Scientist: The starting design is an 89-residue minibinder against a TlpA family protein disulfide reductase from Tenacibaculum maritimum.

The target sequence is: MKKTLIVSILLFLSCSKPKNNFTDLNGNAVFLKEYQGKKVLLCFWATWCRTCLKEIKLLQENKEKLERNNYKVLLASNESIETITQFQKEHHIDFKFIRYEGSLADLEIHTLPTTIMYNEQNKQVQKIVGMLNLDSL

The starting binder is: DDEDSIVSEDEVFGYFRDFLRSEGVSDRDIRRIVNQIRRLPEKDHLILMHTYVKNNLGLSFEAFLDSVKDPEARRDLRRRVRRVERLAQ

Predicted starting complex, target first:
């Protein structure tokens, strides 16, 4: 049957295809290419990190300024999707939550929060350790 | 780097729990944070403990390292921390 053969082929192709290290809260891959044309703030955080939560609140309070200056904020945690989703349900945050599928050490992240900045052409232009300074954005 | 480690991950968490208790963190909160960190990749444990000590307690990570009573364990953990900090440069 065509569907049975397609399922078998897709499973092999899915296992062999390069996989992005980021997923949304539904488990779907998230790619930086989706945000070409915008400056991206890829903010690494954890649900228990007090400074991270202060930063997220500050970003939320300045959402309109960020949008006017062409920023897209992505909130990346390597915690489980369940843990991130529970945080999202308990807090009103308009930024996209994503899961990082790997180790923070592999991205040379030493502490949280840490933000990787990409320009409109998906080029990394800066890595910011510690809380973001909104005046520079 | 696991190759040079004398202190096991279980021992690292033991020292971390003892430190948090000495700083007045409740047993419930200790259990919660230890469980949250332990479920994440082993390479990230010291990074996340450092984050918690700095951001949640307002202390330097050196305060945690100084709390480790066993001199050989303390020296091993300091070496591991310096390696992690160097990689973040």
């Amino acid at each position: 049957m065509k569907k049975t053969l397609i399922v078998s082929i897709l499973l092999f192709l899915s296992c062999s295809k390069p996989k992005n290290n980021f997923t949304d809260l539904n488990g779907n891959a998230v790619f930086l290419k989706e945000y070409q044309g915008k400056k991206v703030l890829l903010c690494f955080w954890a649900t228990w990190c007090r400074t991270c939560l202060k930063e997220i609140k500050l970003l939320q309070e300045n959402k309109e300024k960020l949008e006017r200056n062409n920023y897209k904020v992505l909130l990346a945690s390597n915690e489980s999707i369940e843990t991130i989703t529970q945080f999202q349900k308990e807090h009103h945050i308009d930024f996209k939550f994503i899961r990082y599928e790997g180790s923070l050490a592999d991205l040379e992240i030493h502490t949280l929060p840490t933000t990787i900045m990409y320009n409109e052409q998906n080029k990394q232009v800066q890595k910011i350790v510690g809380m973001l300074n909104l005046d520079s954005l | 780097d696991d190759e040079d480690s004398i202190v096991s991950e279980d021992e690292v968490f033991g020292y971390f729990r003892d430190f948090l208790r000495s700083e007045g963190v409740s047993d419930r909160d200790i259990r919660r944070i230890v469980n949250q960190i332990r479920r994440l990749p082993e390479k990230d444990h010291l990074i996340l403990m450092h984050t918690y000590v700095k951001n949640n307690l307002g202390l330097s990570f050196e305060a945690f390292l100084d709390s480790v009573k066993d001199p050989e364990a303390r020296r091993d953990l300091r070496r591991r921390v310096r390696r992690v900090e160097r990689l973040a440069q």

How does it sit?

Colleague: The structures and binding changes all come from computation, not lab measurement. Helix 3 supplies most of the interface, lying mainly against target loops. The binder's Ile33, Gln36, Leu48, Thr51 and Tyr52 gather around target Trp48. Binder Asp44 hydrogen-bonds to target Asn78 and the stretch from Ser103 to Ala105, while binder Ile47 rests against target Ala105 and His110. Further along, binder Asn55 and Asn56 form hydrogen bonds around target Arg50 and Thr51. Both chains have a Thr51.

Scientist: What does I47R do?

Colleague: It ranks far worse than the starting design, which remains the parent. Isoleucine offers a compact nonpolar surface to target Ala105 and His110. Arginine is long and charged, so it is probably hard to bury there, but its design has no reliable placement from which to read new contacts.

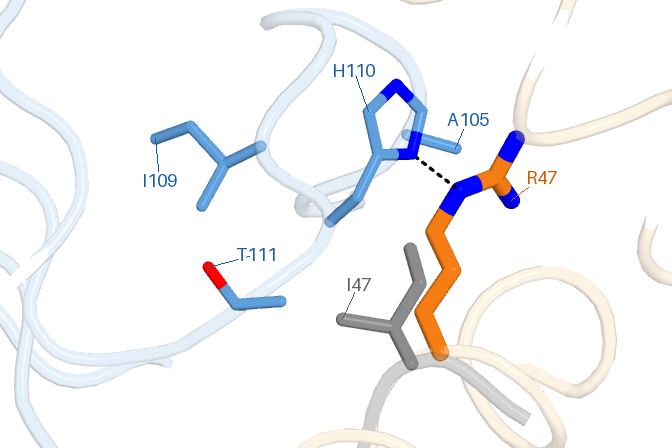
I47R beside target Ala105, Ile109, His110 and Thr111, with the old side chain gray, the new one orange and target residues blue. The close-ups each come from a single predicted structure, whose polar contacts are dashed; the text counts only contacts that most of the models share.

Scientist: How about N55D, on the same helix?

Colleague: Predicted affinity is about the same, so the swap is not kept. Aspartate retains a hydrogen bond to target Thr51 and trades the one to target Leu112's backbone for bonds to the Arg50 and Thr51 backbone. Binder Asn56 loses its bond to target Arg50's backbone, so gains and losses may cancel.

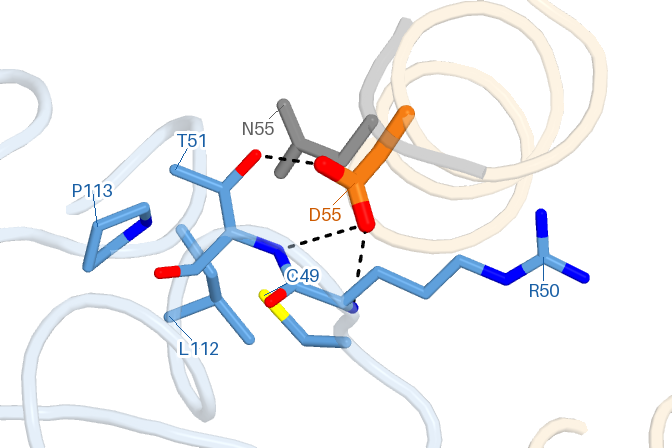
N55D with target Arg50, Thr51 and Leu112.

Scientist: And Q36F, in helix 2?

Colleague: That design underperforms the parent in silico. Glutamine leans on target Trp48, and phenylalanine also reaches target Asn78 and Glu79. However, binder Leu40 parts from Glu79, and binder Asp44 loses its hydrogen bond to Asn78. The rigid ring may crowd this polar patch, and Gln36 stays.

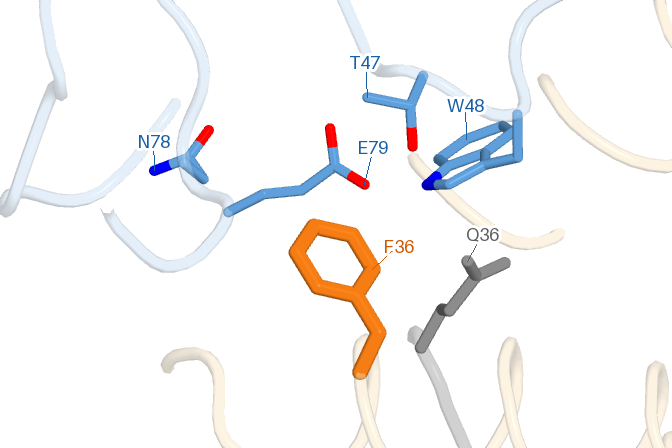
Q36F near target Trp48, Asn78 and Glu79.

Scientist: What happens with the charge reversal E85K?

Colleague: It ranks level with the parent and is left out. Neither glutamate nor lysine makes a lasting target contact from this spot in helix 5, which may be why the charge matters little.

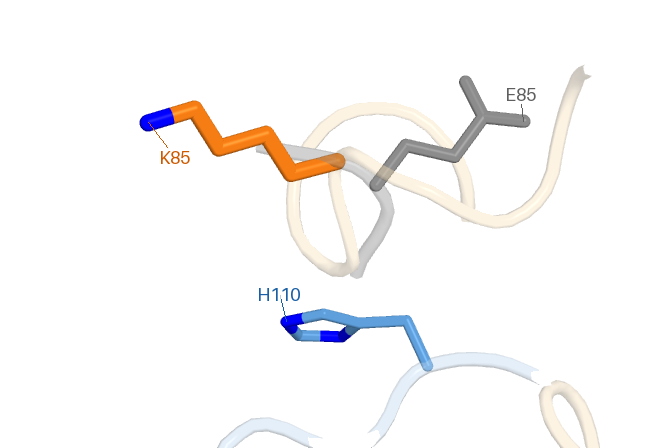
E85K shown with target His110.

Scientist: What about E9M, in helix 1?

Colleague: Predicted affinity is higher, and this design becomes the parent. The contacts don't explain it: neither residue steadily touches the target, and binder Thr51 even loses contact with target Cys49. Methionine might favor the binder's own fold, but that is conjecture.

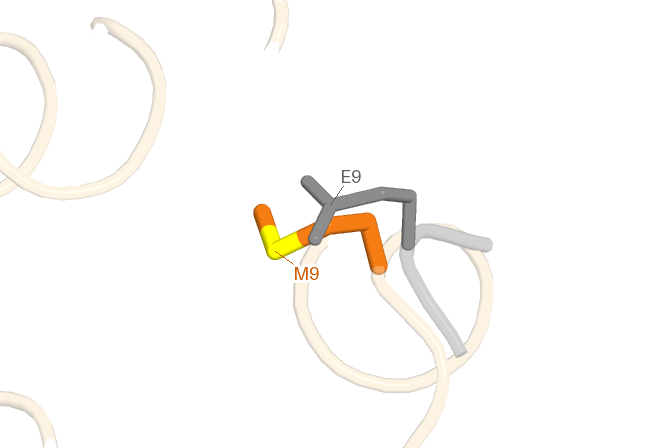
E9M, with no target residue close enough to be drawn.

Scientist: On that parent, how does I47V fare?

Colleague: It ranks far worse and is dropped. Valine is only one carbon smaller, yet it touches just target His110, whereas isoleucine spans His110 and Ala105. That suggests a site sensitive to the exact shape of its nonpolar partner.

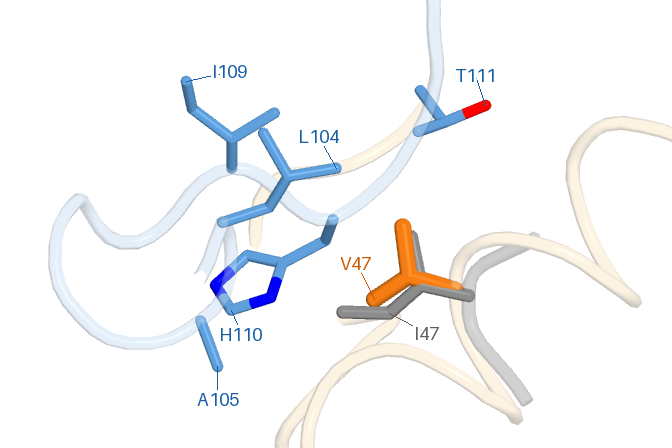
I47V beside target Ala105, Ile109 and His110.

Scientist: What does T51I do to the binder?

Colleague: It leaves predicted affinity essentially unchanged, so threonine stays. Isoleucine has no hydroxyl to bond with target Leu112's backbone, but it still lies against target Trp48 and Leu112 and adds His110 and Thr111. Binder Gln36 also takes over from Asp44 in bonding to target Asn78. The broader packing may offset the missing hydroxyl.

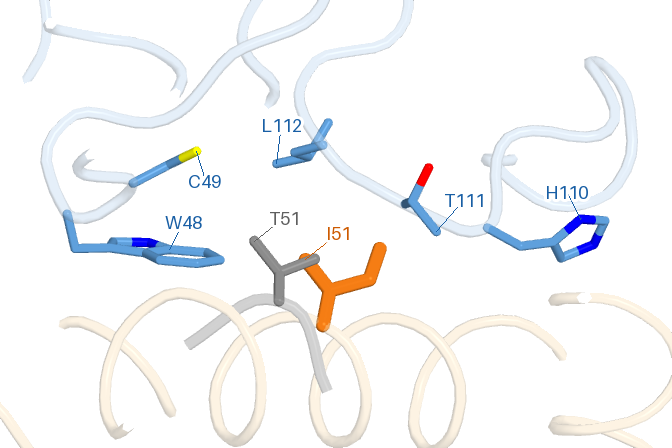
T51I among target Trp48, His110, Thr111 and Leu112.

Scientist: And T51S at the same position?

Colleague: The design ties with the parent in silico and is not adopted. Serine gives up packing against target Leu112 but keeps the bond to its backbone, still touches target Trp48, and adds a hydrogen bond to target Thr111. Apparently either a small hydroxyl side chain or compact nonpolar packing can serve here.

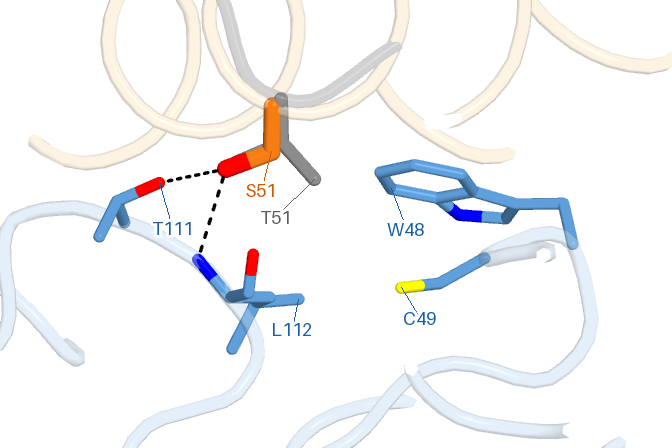
T51S with target Trp48, Thr111 and Leu112.

Scientist: How does N56F come out?

Colleague: Predicted affinity is far lower, and the parent stands. Binder Asn56 hydrogen-bonds to the backbone of target Trp48 and Arg50, and its own backbone bonds to Arg50 too. A phenyl ring cannot replace the amide's bonds, which plausibly accounts for the drop, though the new complex is too uncertain to describe.

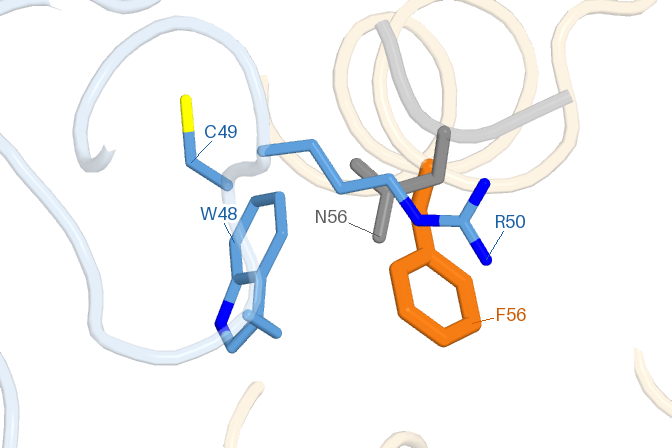
N56F beside target Trp48, Cys49 and Arg50.

Scientist: What about I47A?

Colleague: It ranks worse, so isoleucine is retained. Like valine, alanine keeps target His110 and loses Ala105, yet the penalty is smaller, so size alone is no explanation. Neighbors may partly compensate: relative to the parent, binder Lys43 gains contact with target Ser103 and Ala105, and binder His50 with target Thr111.

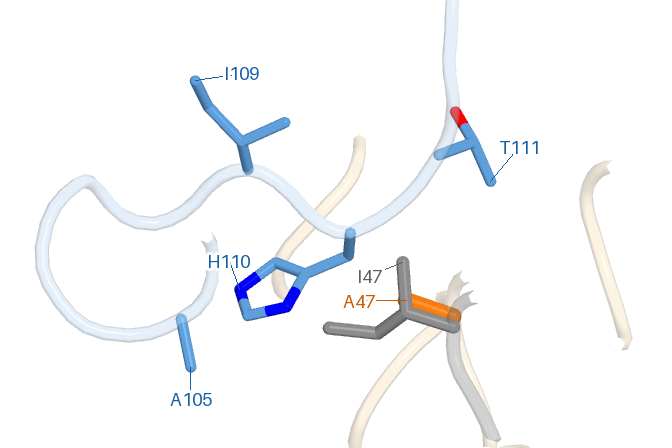
I47A near target Ala105, His110 and Thr111.

Scientist: What comes of N55S?

Colleague: This design outperforms the parent in silico, and N55S is carried forward with E9M. Serine gives up asparagine's bond to target Leu112's backbone, keeps a bond to target Thr51, and engages the backbone of target Arg50 and Thr51. Binder Thr51 also regains target Cys49. Aspartate makes similar hydrogen bonds without a gain, so serine's small size or neutrality may be what helps.

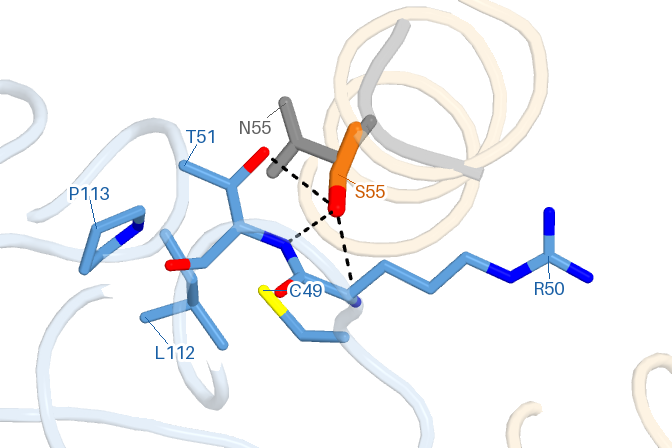
N55S with target Cys49, Arg50, Thr51 and Leu112.

Scientist: And serine elsewhere in helix 3, with D44S?

Colleague: Predicted affinity is much lower, so aspartate stays. Serine still bonds to target Asn78 and the Leu104 backbone, but lacks aspartate's bonds to target Ser103 and the Ala105 backbone. The salt bridge from binder Lys43 to target Asp106 goes too. A carboxylate suits the exposed backbone NH groups at the start of a helix, and a short hydroxyl probably cannot cap this target helix as well.

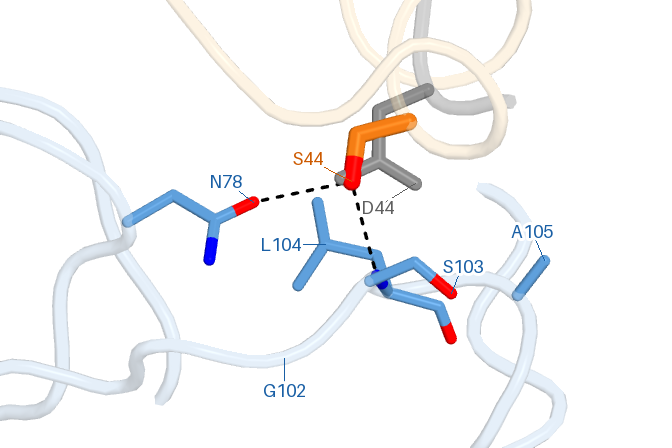
D44S beside target Asn78, Ser103, Leu104 and Ala105.

Scientist: How does S55W compare?

Colleague: It underperforms by a wide margin in silico, and serine is kept. Tryptophan reaches target Thr111, Leu112 and Gly130 and still contacts target Thr51, but serine's bonds to the target Arg50 and Thr51 backbone disappear. Binder Thr51 also loses target Cys49. Despite its reach, the ring seems too bulky for a place that accepts serine, asparagine and aspartate.

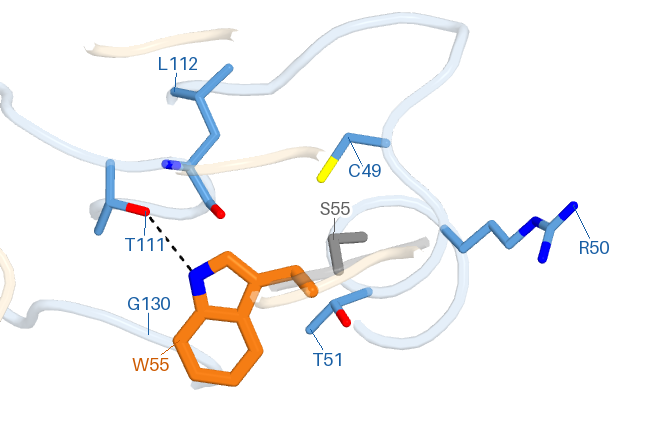
S55W among target Arg50, Thr51, Thr111, Leu112 and Gly130.

Scientist: What is the effect of Q36A?

Colleague: The ranking hardly moves, and the parent is unchanged. Alanine only grazes target Trp48, where glutamine rests against it. That contact looks dispensable, perhaps because other binder residues already surround the ring.

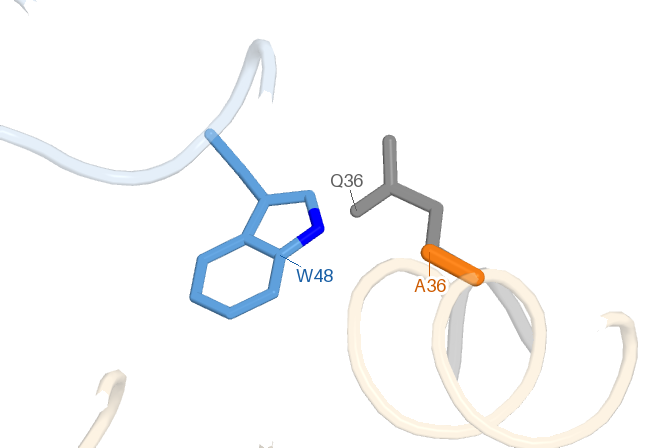
Q36A next to target Trp48.

Scientist: How about T51Q in the binder?

Colleague: It ranks far worse and is set aside. In this parent, threonine lies against target Trp48, Cys49 and Leu112. Glutamine packs against target Trp48 and Thr111 and bonds to the His110 and Leu112 backbone, but the binder shifts on the target, and its Asp44 and Leu40 lose their links to target Asn78 and Glu79, respectively. T51I loses those links without penalty, so the likelier cause is a longer side chain displacing the helix.

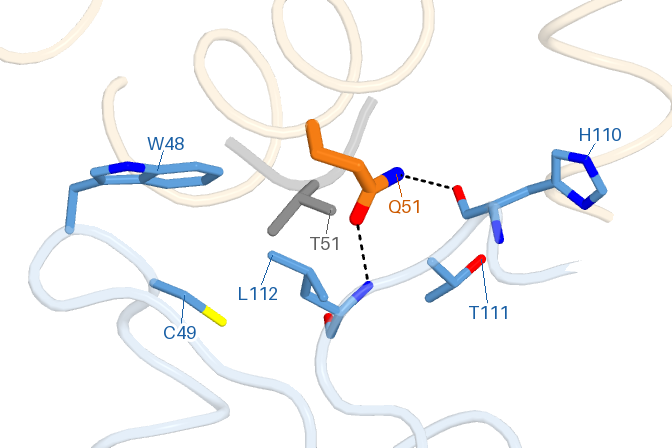
T51Q with target Trp48, Cys49, His110, Thr111 and Leu112.

Scientist: What does A88F do in helix 5?

Colleague: Predicted affinity stays about where it is, and alanine remains. Both side chains touch target His110, and the larger ring finds no additional partner. This edge of the interface seems to have room for bulk without rewarding it.

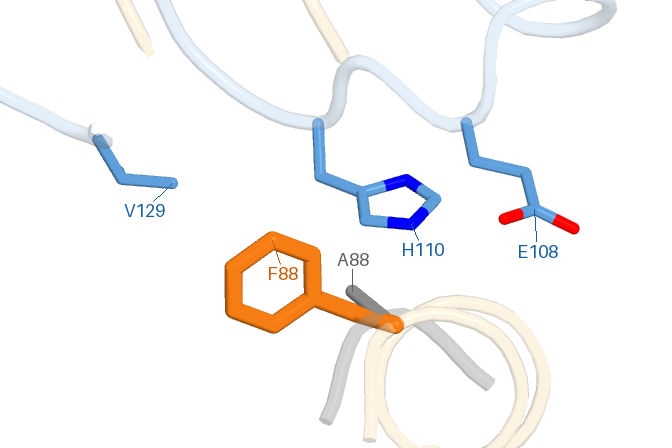
A88F near target Glu108, His110 and Val129.

Scientist: And L65A, in helix 4?

Colleague: It ranks better and becomes the parent. Neither leucine nor alanine has a persistent target contact here, although binder Ala88 now also touches target Thr111. The binder's helices may settle differently around the smaller residue, but the contacts don't establish a cause.

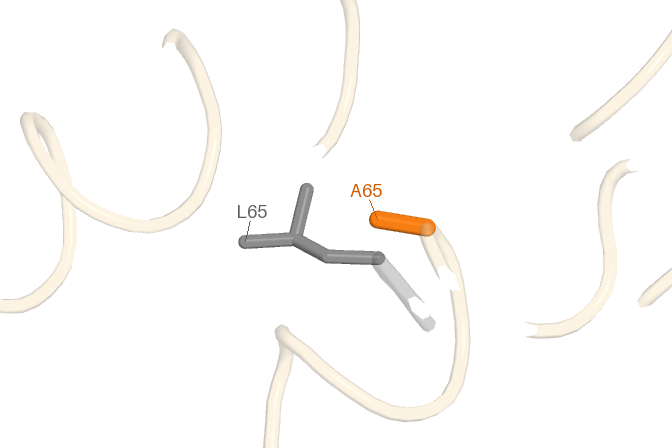
L65A, with no target residue near enough to appear.

Scientist: Which design is best overall?

Colleague: The one with E9M+N55S+L65A, which ranks far better than the start and has a confidently predicted interface. Of its swapped residues, only Ser55 steadily contacts the target.

Its sequence is: DDEDSIVSMDEVFGYFRDFLRSEGVSDRDIRRIVNQIRRLPEKDHLILMHTYVKSNLGLSFEAFADSVKDPEARRDLRRRVRRVERLAQ

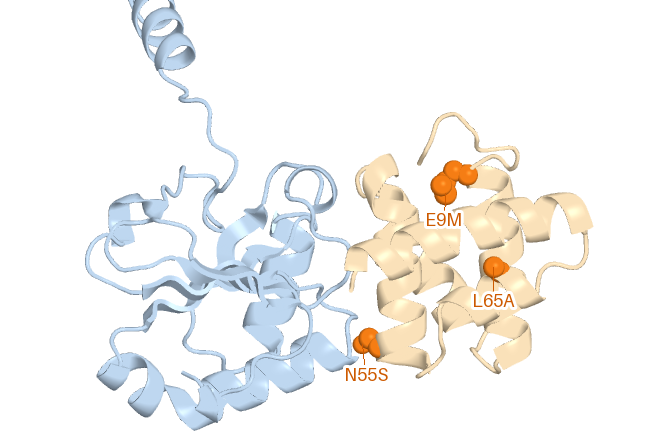
The whole final complex, with the target pale blue, the binder pale orange and the side chains of E9M+N55S+L65A as orange spheres.

Scientist: So what does this target want from a binder?

Colleague: The predictions favor a helix that combines close nonpolar packing with hydrogen bonds to exposed target backbone. On the binder, that means aspartate at 44 for target Ser103 to Ala105, isoleucine at 47 to span target Ala105 and His110, and asparagine at 56 for the backbone of target Trp48 and Arg50. Binder position 55 does best with a small, neutral serine, while 51 accepts threonine, serine or isoleucine. Binder Ile33, Leu48 and Tyr52 surround target Trp48, and binder Lys43 pairs with target Asp106, though no swap tests them. Away from the interface, binder Met9 and Ala65 are favored for unclear reasons.

The binder changes to avoid, by these predictions, are shrinking or charging 47, trading the carboxylate at 44 for serine, lengthening 51 to glutamine, and placing aromatic rings at 36, 55 or 56. Side chains that fit the available space tend to rank better here than larger ones that simply touch more of the target.